Minibinder design against a zinc-finger domain-containing protein

The target is a transcription factor zinc-finger domain-containing protein from Methylobacteriaceae, possibly just one domain of it.

Target sequence: MSAPFCTDCGTEAAMMLGWEAVVSDPSLADARVWSCPVCRESWCRHDPISDRPIGTPAGEETRTARALLAERQIARIIAEALAQNPNASALADDRITGFTAALLGIERGHAAIEQLDLEQCRKLWHALHRASYADIVRHAQTYRPGKPTQSSLTEQGAAA

Starting binder sequence: MSKLYELSFRELNKINDVLDDFEDEIRSEGIDVVERVLVKRFGLDEDSARELAIVKGREVLSR

In silico complex, binder last:
């Protein structure tokens, strides 16, 4: 079990119970959370089933943004995908992850909503706010694996 | 130009919680009720209210 690093400051978080942290929700008083010792208000839950952090510690605004993205915008897009094909859940999730990674310029492994900082959440909210599943599919169909970034173009041209 | 970028996520969350109570009206009457609620109760400009109402309508109809 590895401690996560705080989304805002990068400090390694400490596991504690919700009542020991700044968690105000009484239903989480006995839940394990990862709290940032520097930011103090930044935390994320521990998932007892997977025995891993649920994302990275974040302050209330960022946690609210993550929940809104997951429960509203992404849930709507997934529902649109399932309306077309009831078995599309995994494919839709994969396509949304790819869209998020491309939009934010990050690796797919870092594109989980529960890991995003406030600025990333804002960019994603703006992009998804009016998006449909059809837009997500169009992105997936036009994505070209191996398309160079700025760094890749330099390496390709340098033959090094 | 929409002023949606000026809303905090806490404000957006509060707006969505209120709009959840209008799902039946949205299904039966459309999104105009949502637009009016957003202007009257939250003081949103008409462009922002229209954008959020459209998104809420799509959210409701996608279920």
């Amino acid at each position: 079990m590895s401690a996560p690093f705080c989304t805002d400051c990068g400090t390694e978080a400490a596991m504690m119970l919700g009542w020991e942290a700044v968690v105000s929700d009484p239903s989480l008083a006995d839940a394990r959370v990862w709290s940032c010792p520097v930011c103090r208000e930044s935390w994320c839950r521990h998932d007892p089933i997977s025995d891993r952090p649920i994302g990275t510690p974040a302050g209330e605004e960022t946690r609210t943004a993550r929940a809104l993205l997951a429960e509203r915008q992404i849930a709507r897009i997934i529902a649109e995908a399932l309306a077309q094909n009831p078995n599309a859940s995994a494919l839709a999730d994969d396509r949304i992850t790819g869209f998020t990674a491309a939009l934010l310029g990050i690796e797919r492994g870092h594109a989980a909503i529960e890991q995003l900082d406030l600025e990333q959440c804002r960019k994603l909210w703006h992009a998804l706010h009016r998006a449909s599943y059809a837009d997500i599919v169009r992105h997936a169909q036009t994505y070209r694996p191996g398309k160079p970034t700025q760094s890749s173009l330099t390496e390709q041209g340098a033959a090094a | 130009m929409s002023k949606l970028y000026e809303l905090s996520f806490r404000e957006l969350n509060k707006i969505n919680d209120v709009l959840d109570d209008f799902e039946d009206e949205i299904r039966s009457e459309g999104i105009d009720v949502v637009e009016r609620v957003l202007v009257k109760r939250f003081g949103l400009d008409e462009d922002s209210a229209r954008e959020l109402a459209i998104v809420k309508g799509r959210e409701v109809l996608s279920r």

All structures here are modeled, and the effects on binding are computed estimates that no experiment has tested.

Round 1. K56M. In the starting design, the first parent, binder K56 sits in helix 3 near the like charge of target R72. It seems from the model that the variant binds far less strongly than the parent. No reliable pose emerges, and the mutation is dropped. Removing a repulsion would ordinarily help, so the contacts leave this result unexplained.

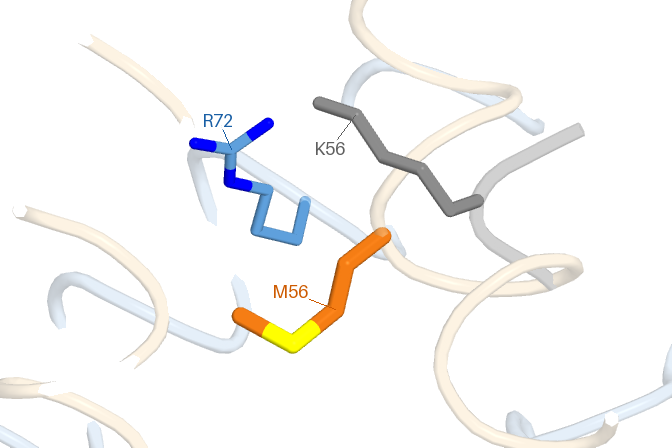
K56M beside target R72, with the old side chain in gray, the new one in orange and target residues in blue. Dashes in these pictures mark polar contacts in a single prediction; the discussion ignores those that don't recur across predictions.

Round 2. Y5S+D20Q+E59Q. Binder Y5, in the N-terminal loop, rests against target R122 and H126 and hydrogen-bonds to the histidine. D20 in helix 1 and E59 in helix 3 both form salt bridges with target R72, and E59 also contacts target R76. A quick pass over the prediction suggests that the set hurts binding badly. The binder cannot be placed with confidence, so the parent stays. Neutralizing both acids beside an arginine is a plausible cause, though Y5S may contribute.

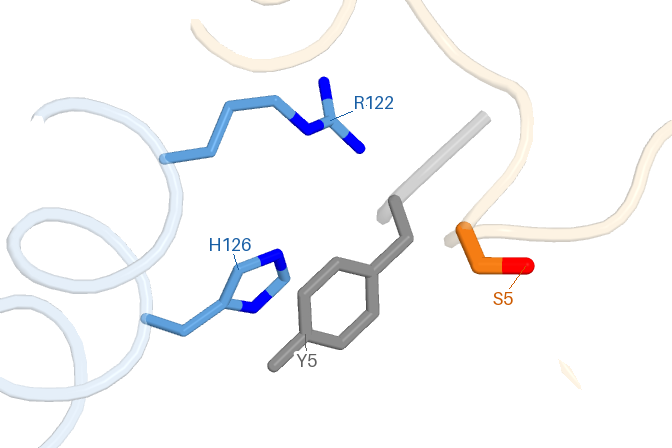
Y5S with target R122 and H126.

Round 3. L4Y+F9Q+V55Q+R58S. Binder L4 lies against target W125 and H129, and V55 against the same histidine. F9, in helix 1, nestles among target E61, T64, A65, L118, C121, R122 and W125. Binder R58 pairs with target E80, contacts R76 and S132, and hydrogen-bonds to the backbone of R130 and A131. Together, these changes are predicted to decrease affinity sharply. They yield no trustworthy complex and are discarded. F9Q is a natural suspect, since a polar amide poorly replaces a ring in a largely nonpolar pocket, but it is not tested alone.

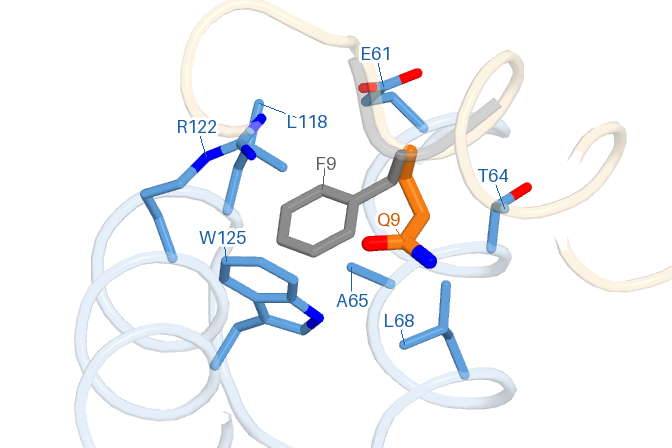
F9Q, laid onto the parent's pose, with target residues including A65, L118, R122 and W125.

Round 4. D20S+R58L+E59K. Binder D20 and E59 are the salt-bridge partners of target R72, while binder R58 reaches target E80 and the loop from R130 to S132. Taken as a whole, the modeled variant may well bind far less tightly than the parent. Its pose is unresolved, and the parent is kept. As in round 2, both acids disappear, and this time a lysine is added near the target's arginines, which probably worsens the charge match.

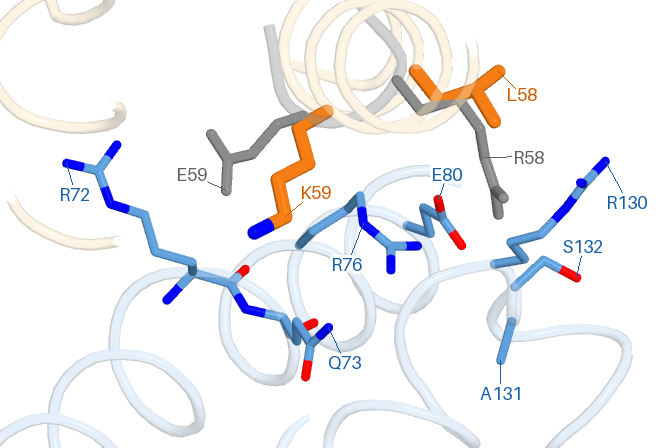
R58L and E59K, laid onto the parent's pose, with target residues including R72, R76, E80 and R130.

Round 5. Y5D. The binder's tyrosine contacts target R122 and H126, with a hydrogen bond to the latter. The computed effect on binding comes out as favorable, and Y5D becomes the parent. The aspartate only grazes target H126, while binder E51 gains packing against target H129. The ring is apparently dispensable, and a small acid may better suit a surface lined with arginines and histidines.

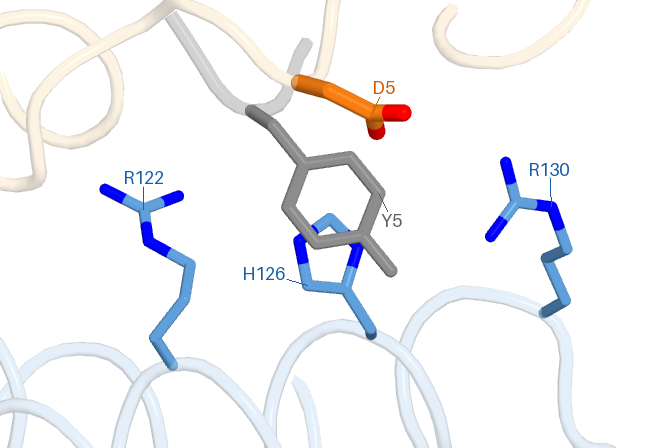
Y5D with target R122, H126 and R130.

Round 6. F9I+L12F+R58K. Binder F9 fills the pocket beside target W125, and L12 in helix 1 leans on that tryptophan. Binder R58 bonds to target E80 and the backbone of A131. In the prediction, the variant looks like a much worse binder than the parent. It finds no dependable pose and is set aside. Each mutation preserves hydrophobicity or charge, so shape may be the problem: a branched side chain replaces the flat ring at 9 while its neighbor at 12 grows.

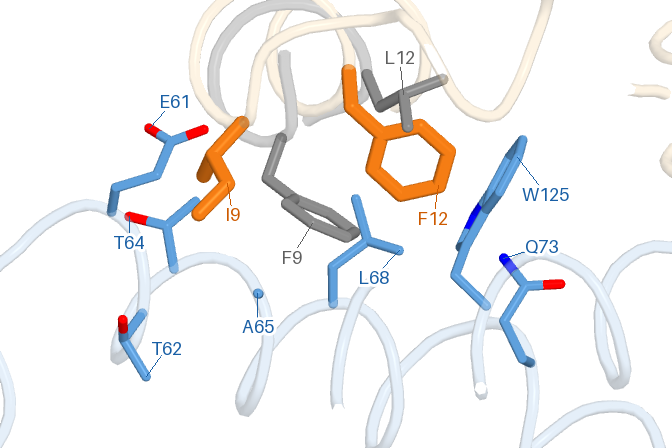
F9I and L12F, laid onto the parent's pose, with target residues including T64, A65, L68 and W125.

Round 7. R10S+N16L+D20E+S62G. In binder helix 1, R10 forms a salt bridge with target E61, N16 rests on target R72, and D20 pairs with that arginine. Binder S62, at the end of helix 3, brushes target R76, A79 and E80. It seems that the variant's predicted binding is far weaker than the parent's, so it is not kept. Binder S10 only skims target E61 and T64, L16 lies against target L68 and R72, E20 retains the salt bridge, and G62 has no lasting contact. Binder K56 and E59 both lose their interactions with target R72. The broken E59 salt bridge may matter, as may a helix-loosening glycine, but the causes cannot be separated.

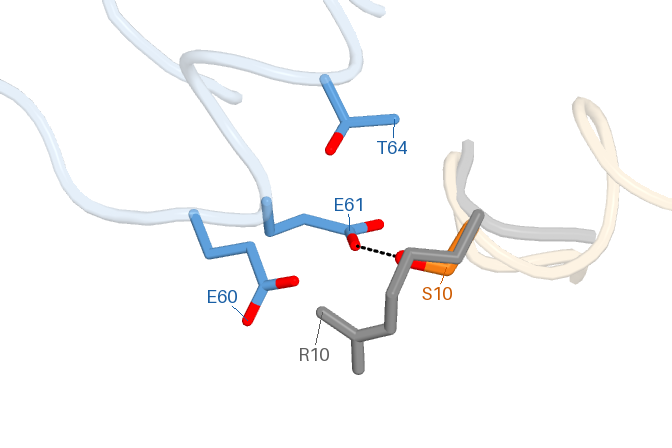
R10S with target E60, E61 and T64.

Round 8. S8R+F9Y+E51W+V55S. Binder S8 lightly touches target E61 and R122, just ahead of F9 in its pocket. In helix 3, E51 contacts target H129 and R130, hydrogen-bonding to the histidine, and V55 also meets that histidine. On a quick pass, the set is predicted to hurt binding severely. No convincing complex forms, and the parent stands. Possible reasons include a hydroxyl forced into the pocket, a new positive charge near target R122, and the loss of an acid beside target R130.

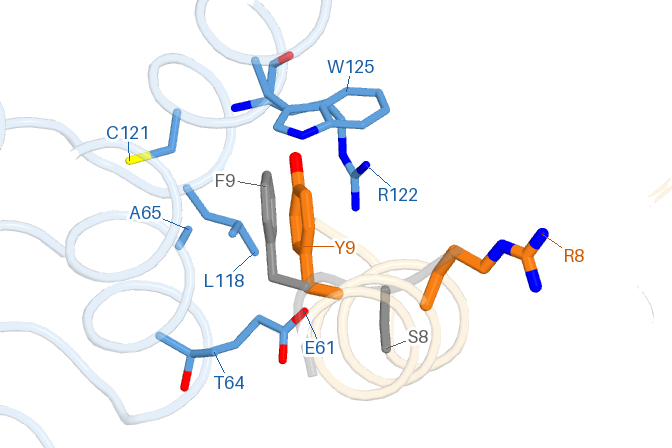
F9Y and S8R, laid onto the parent's pose, with target residues including E61, L118, R122 and W125.

Round 9. D5E+R10L+N13Q+E59R. Binder D5 makes only glancing contact with target H126, as does N13 with target T64 and L68. Binder R10 and E59 form salt bridges with target E61 and R72, respectively. These changes leave the computed affinity about the same, and the parent is retained. Binder E5 now packs against target H126, L10 against target E60 and T64, and Q13 against target T64 and L68. Binder R59 lies on target R76 despite their like charges. F9 gains contact with target E61 and L68, while E51 loses its packing on target H129 and R130. Added packing may offset the lost salt bridges, and E59 does not appear indispensable while D20 remains.

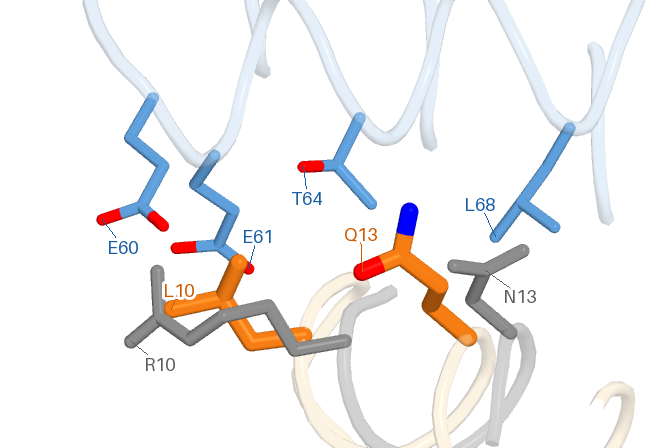
R10L and N13Q with target E60, E61, T64 and L68.

Round 10. S8W+L52V. Binder S8 sits at the edge of target E61 and R122, and L52 in helix 3 rests on target H129. Taken together, the mutations may well make the modeled binder hold far less tightly than the parent. The pose is uncertain, and neither is kept. Tryptophan may crowd the entry to helix 1, while valine has less reach than leucine and is less comfortable in a helix.

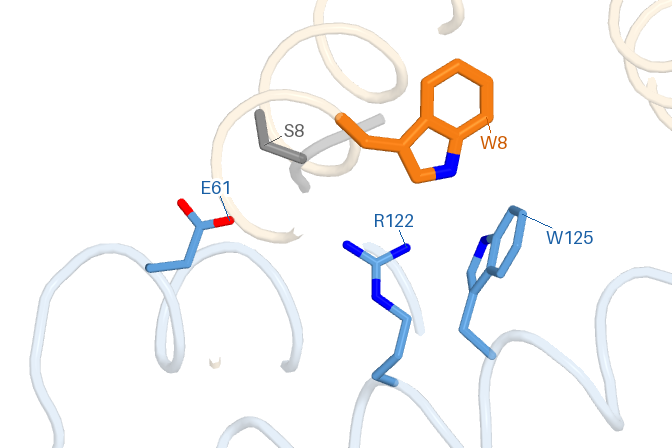
S8W, laid onto the parent's pose, with target E61, R122 and W125.

Round 11. S8T+V55S. Binder S8 has only faint contact with target E61 and R122, and V55 packs against target H129. The predicted effect on binding registers as favorable, and both mutations enter the parent. Binder T8 touches the target as lightly as serine did, but S55 makes a hydrogen bond to the backbone of target H129. Binder E51 stops packing on target R130, and R58 is no longer close to target R76. The new hydrogen bond is a plausible source of the gain, though neither mutation is isolated. V55S was also in round 8, which shows how a failed set can contain an acceptable change.

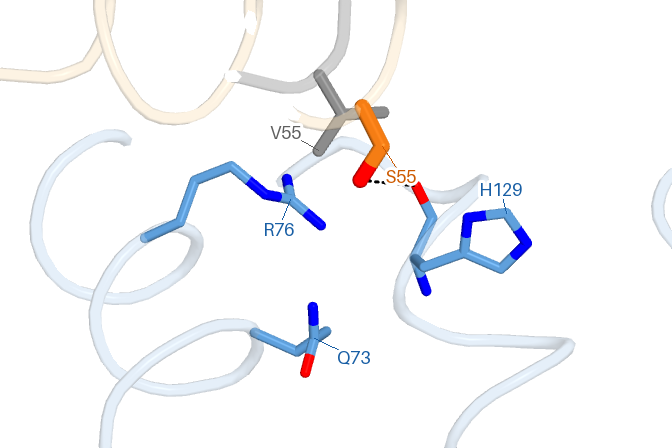
V55S with target Q73, R76 and H129.

Round 12. R10S+N16E+D17L. Binder R10 now forms salt bridges with target E60 and E61 and contacts T64. Binder N16 lies against target R72, and D17 pairs with its charge. In the model, the variant looks like a better binder than the parent, and it takes over. Binder S10 hydrogen-bonds to target E61 through both backbone and side chain. E16 and L17 merely graze target R72, and binder R58 is again near target R76. Short hydrogen bonds at the start of helix 1 may locate the binder better than a flexible arginine does. That would depend on context, since R10S made no such bonds in round 7.

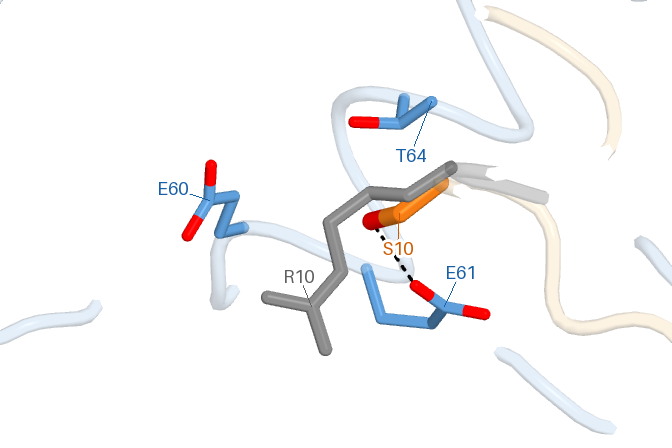
R10S with target E60, E61 and T64.

Round 13. F9Q+S55Q+K56Y+S62E. Binder F9 occupies its pocket and S55 bonds to the backbone of target H129. Binder K56 is near target R72, and S62 rests against target R76. It seems from the calculation that the variant binds far less strongly than the parent. It has no credible pose and is dropped. Losing the ring at 9 and the short hydroxyl at 55 could each contribute, and the other mutations cannot be cleared.

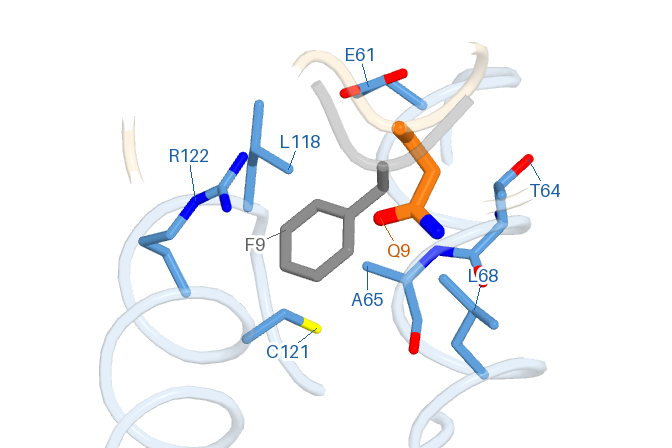
F9Q, laid onto the parent's pose, with target residues including A65, L68, L118 and C121.

Round 14. S62P. The binder's serine lies against target R76 at the end of helix 3. A quick pass over the model suggests that the mutation hurts binding, so serine stays. P62 holds no consistent contact with the target. Proline lacks a backbone NH and may distort the last helical turn, drawing it away from the arginine.

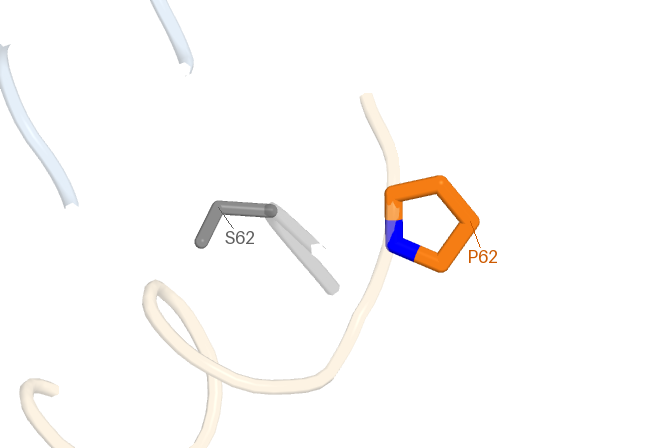
S62P, with the parent laid onto the variant's pose and no target residue near enough to draw.

Round 15. F9D+E16F+S62G. Binder F9 sits among target A65, L118, C121, R122 and W125. Binder E16 skims target R72, and S62 contacts target R76. These changes are predicted to decrease affinity greatly. No well-defined complex results, and the parent is unchanged. Burying a charge in the phenylalanine's pocket is probably costly, although the other two mutations may add to the loss.

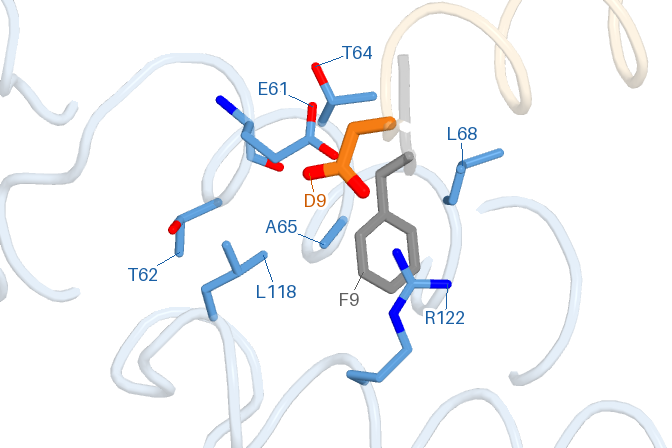
F9D, laid onto the parent's pose, with target residues including T64, A65, L68 and L118.

Round 16. D5F. In the current parent, binder D5 hydrogen-bonds to target H126. Taken alone, the mutation may well give looser binding, according to the model, and it is not adopted. Binder F5 packs against the histidine without the hydrogen bond, and binder E16 gains a salt bridge with target R72. Read with round 5, this suggests that position 5 prefers an acid to an aromatic ring, even when the ring adds packing.

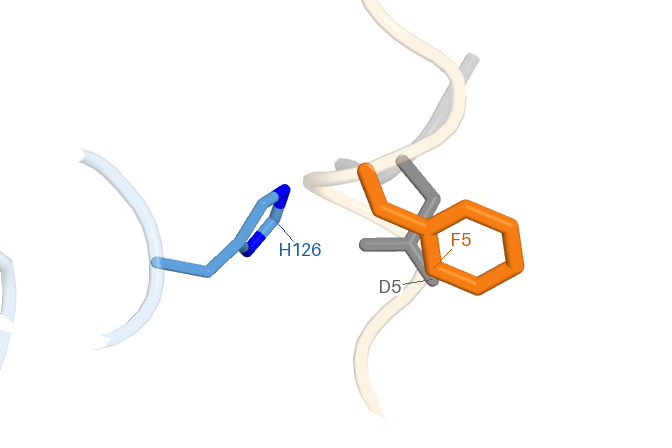
D5F with target H126.

Round 17. D5E+E16Q+K56T+R58M. Binder D5 hydrogen-bonds to target H126, and E16 just reaches target R72. Binder K56 and R58 lie near the like charges of target R72 and R76, respectively. R58 also contacts target S132 and bonds to the backbone of R130 and A131. The computed effect on binding comes out as favorable, and all four mutations are kept. Binder E5 only brushes target H126, Q16 packs against and hydrogen-bonds to target R72, and T56 has no persistent contact. Binder M58 lies against target R76 and R130. Binder I54 gains packing on target R130 and E59 on target R72, while E51 loses packing on target H129. Shedding positive charge beside the arginines may help, but K56M did that too in round 1 and fared badly. The particular side chains or their combination probably matter.

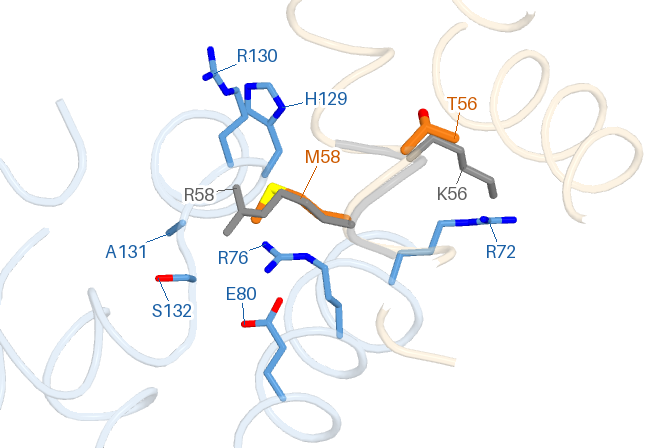
R58M and K56T with target residues including R72, R76, E80 and R130.

The round 17 variant is the best design overall. It carries Y5E+S8T+R10S+N16Q+D17L+V55S+K56T+R58M relative to the start, is predicted to bind far better, and has a confidently modeled interface.

Final binder sequence: MSKLEELTFSELNKIQLVLDDFEDEIRSEGIDVVERVLVKRFGLDEDSARELAISTGMEVLSR

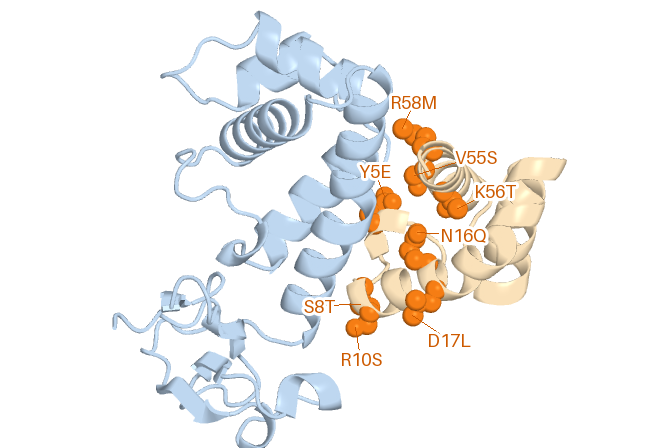
The final complex, with the target in pale blue, the binder in pale orange and side chains that differ from the start as orange spheres.

For this target, the predictions favor a phenylalanine at binder position 9, enclosed by target T64, A65, L68, L118, C121, R122 and W125. Every variant replacing it fares far worse, though each also carries other mutations. Binder leucines 4, 12 and 52 add nonpolar packing around target W125. Small hydroxyl side chains suit binder positions 8, 10 and 55, with S10 hydrogen-bonding to target E61 and S55 to target H129. Near target H126, binder position 5 does better with an acid than with an aromatic ring.

Around the target's arginines, the predictions favor acidic or neutral partners. Binder D20 and E59 form salt bridges with target R72, and Q16 adds a hydrogen bond. Binder E51 pairs with target R130, while I54 and M58 pack against it, and M58 and S62 meet target R76. The models argue against removing both acids at binder positions 20 and 59, against methionine at 56 in the starting background and against proline at 62. On evidence from combined mutations only, they also discourage bulky residues at 8 and glycine at 62.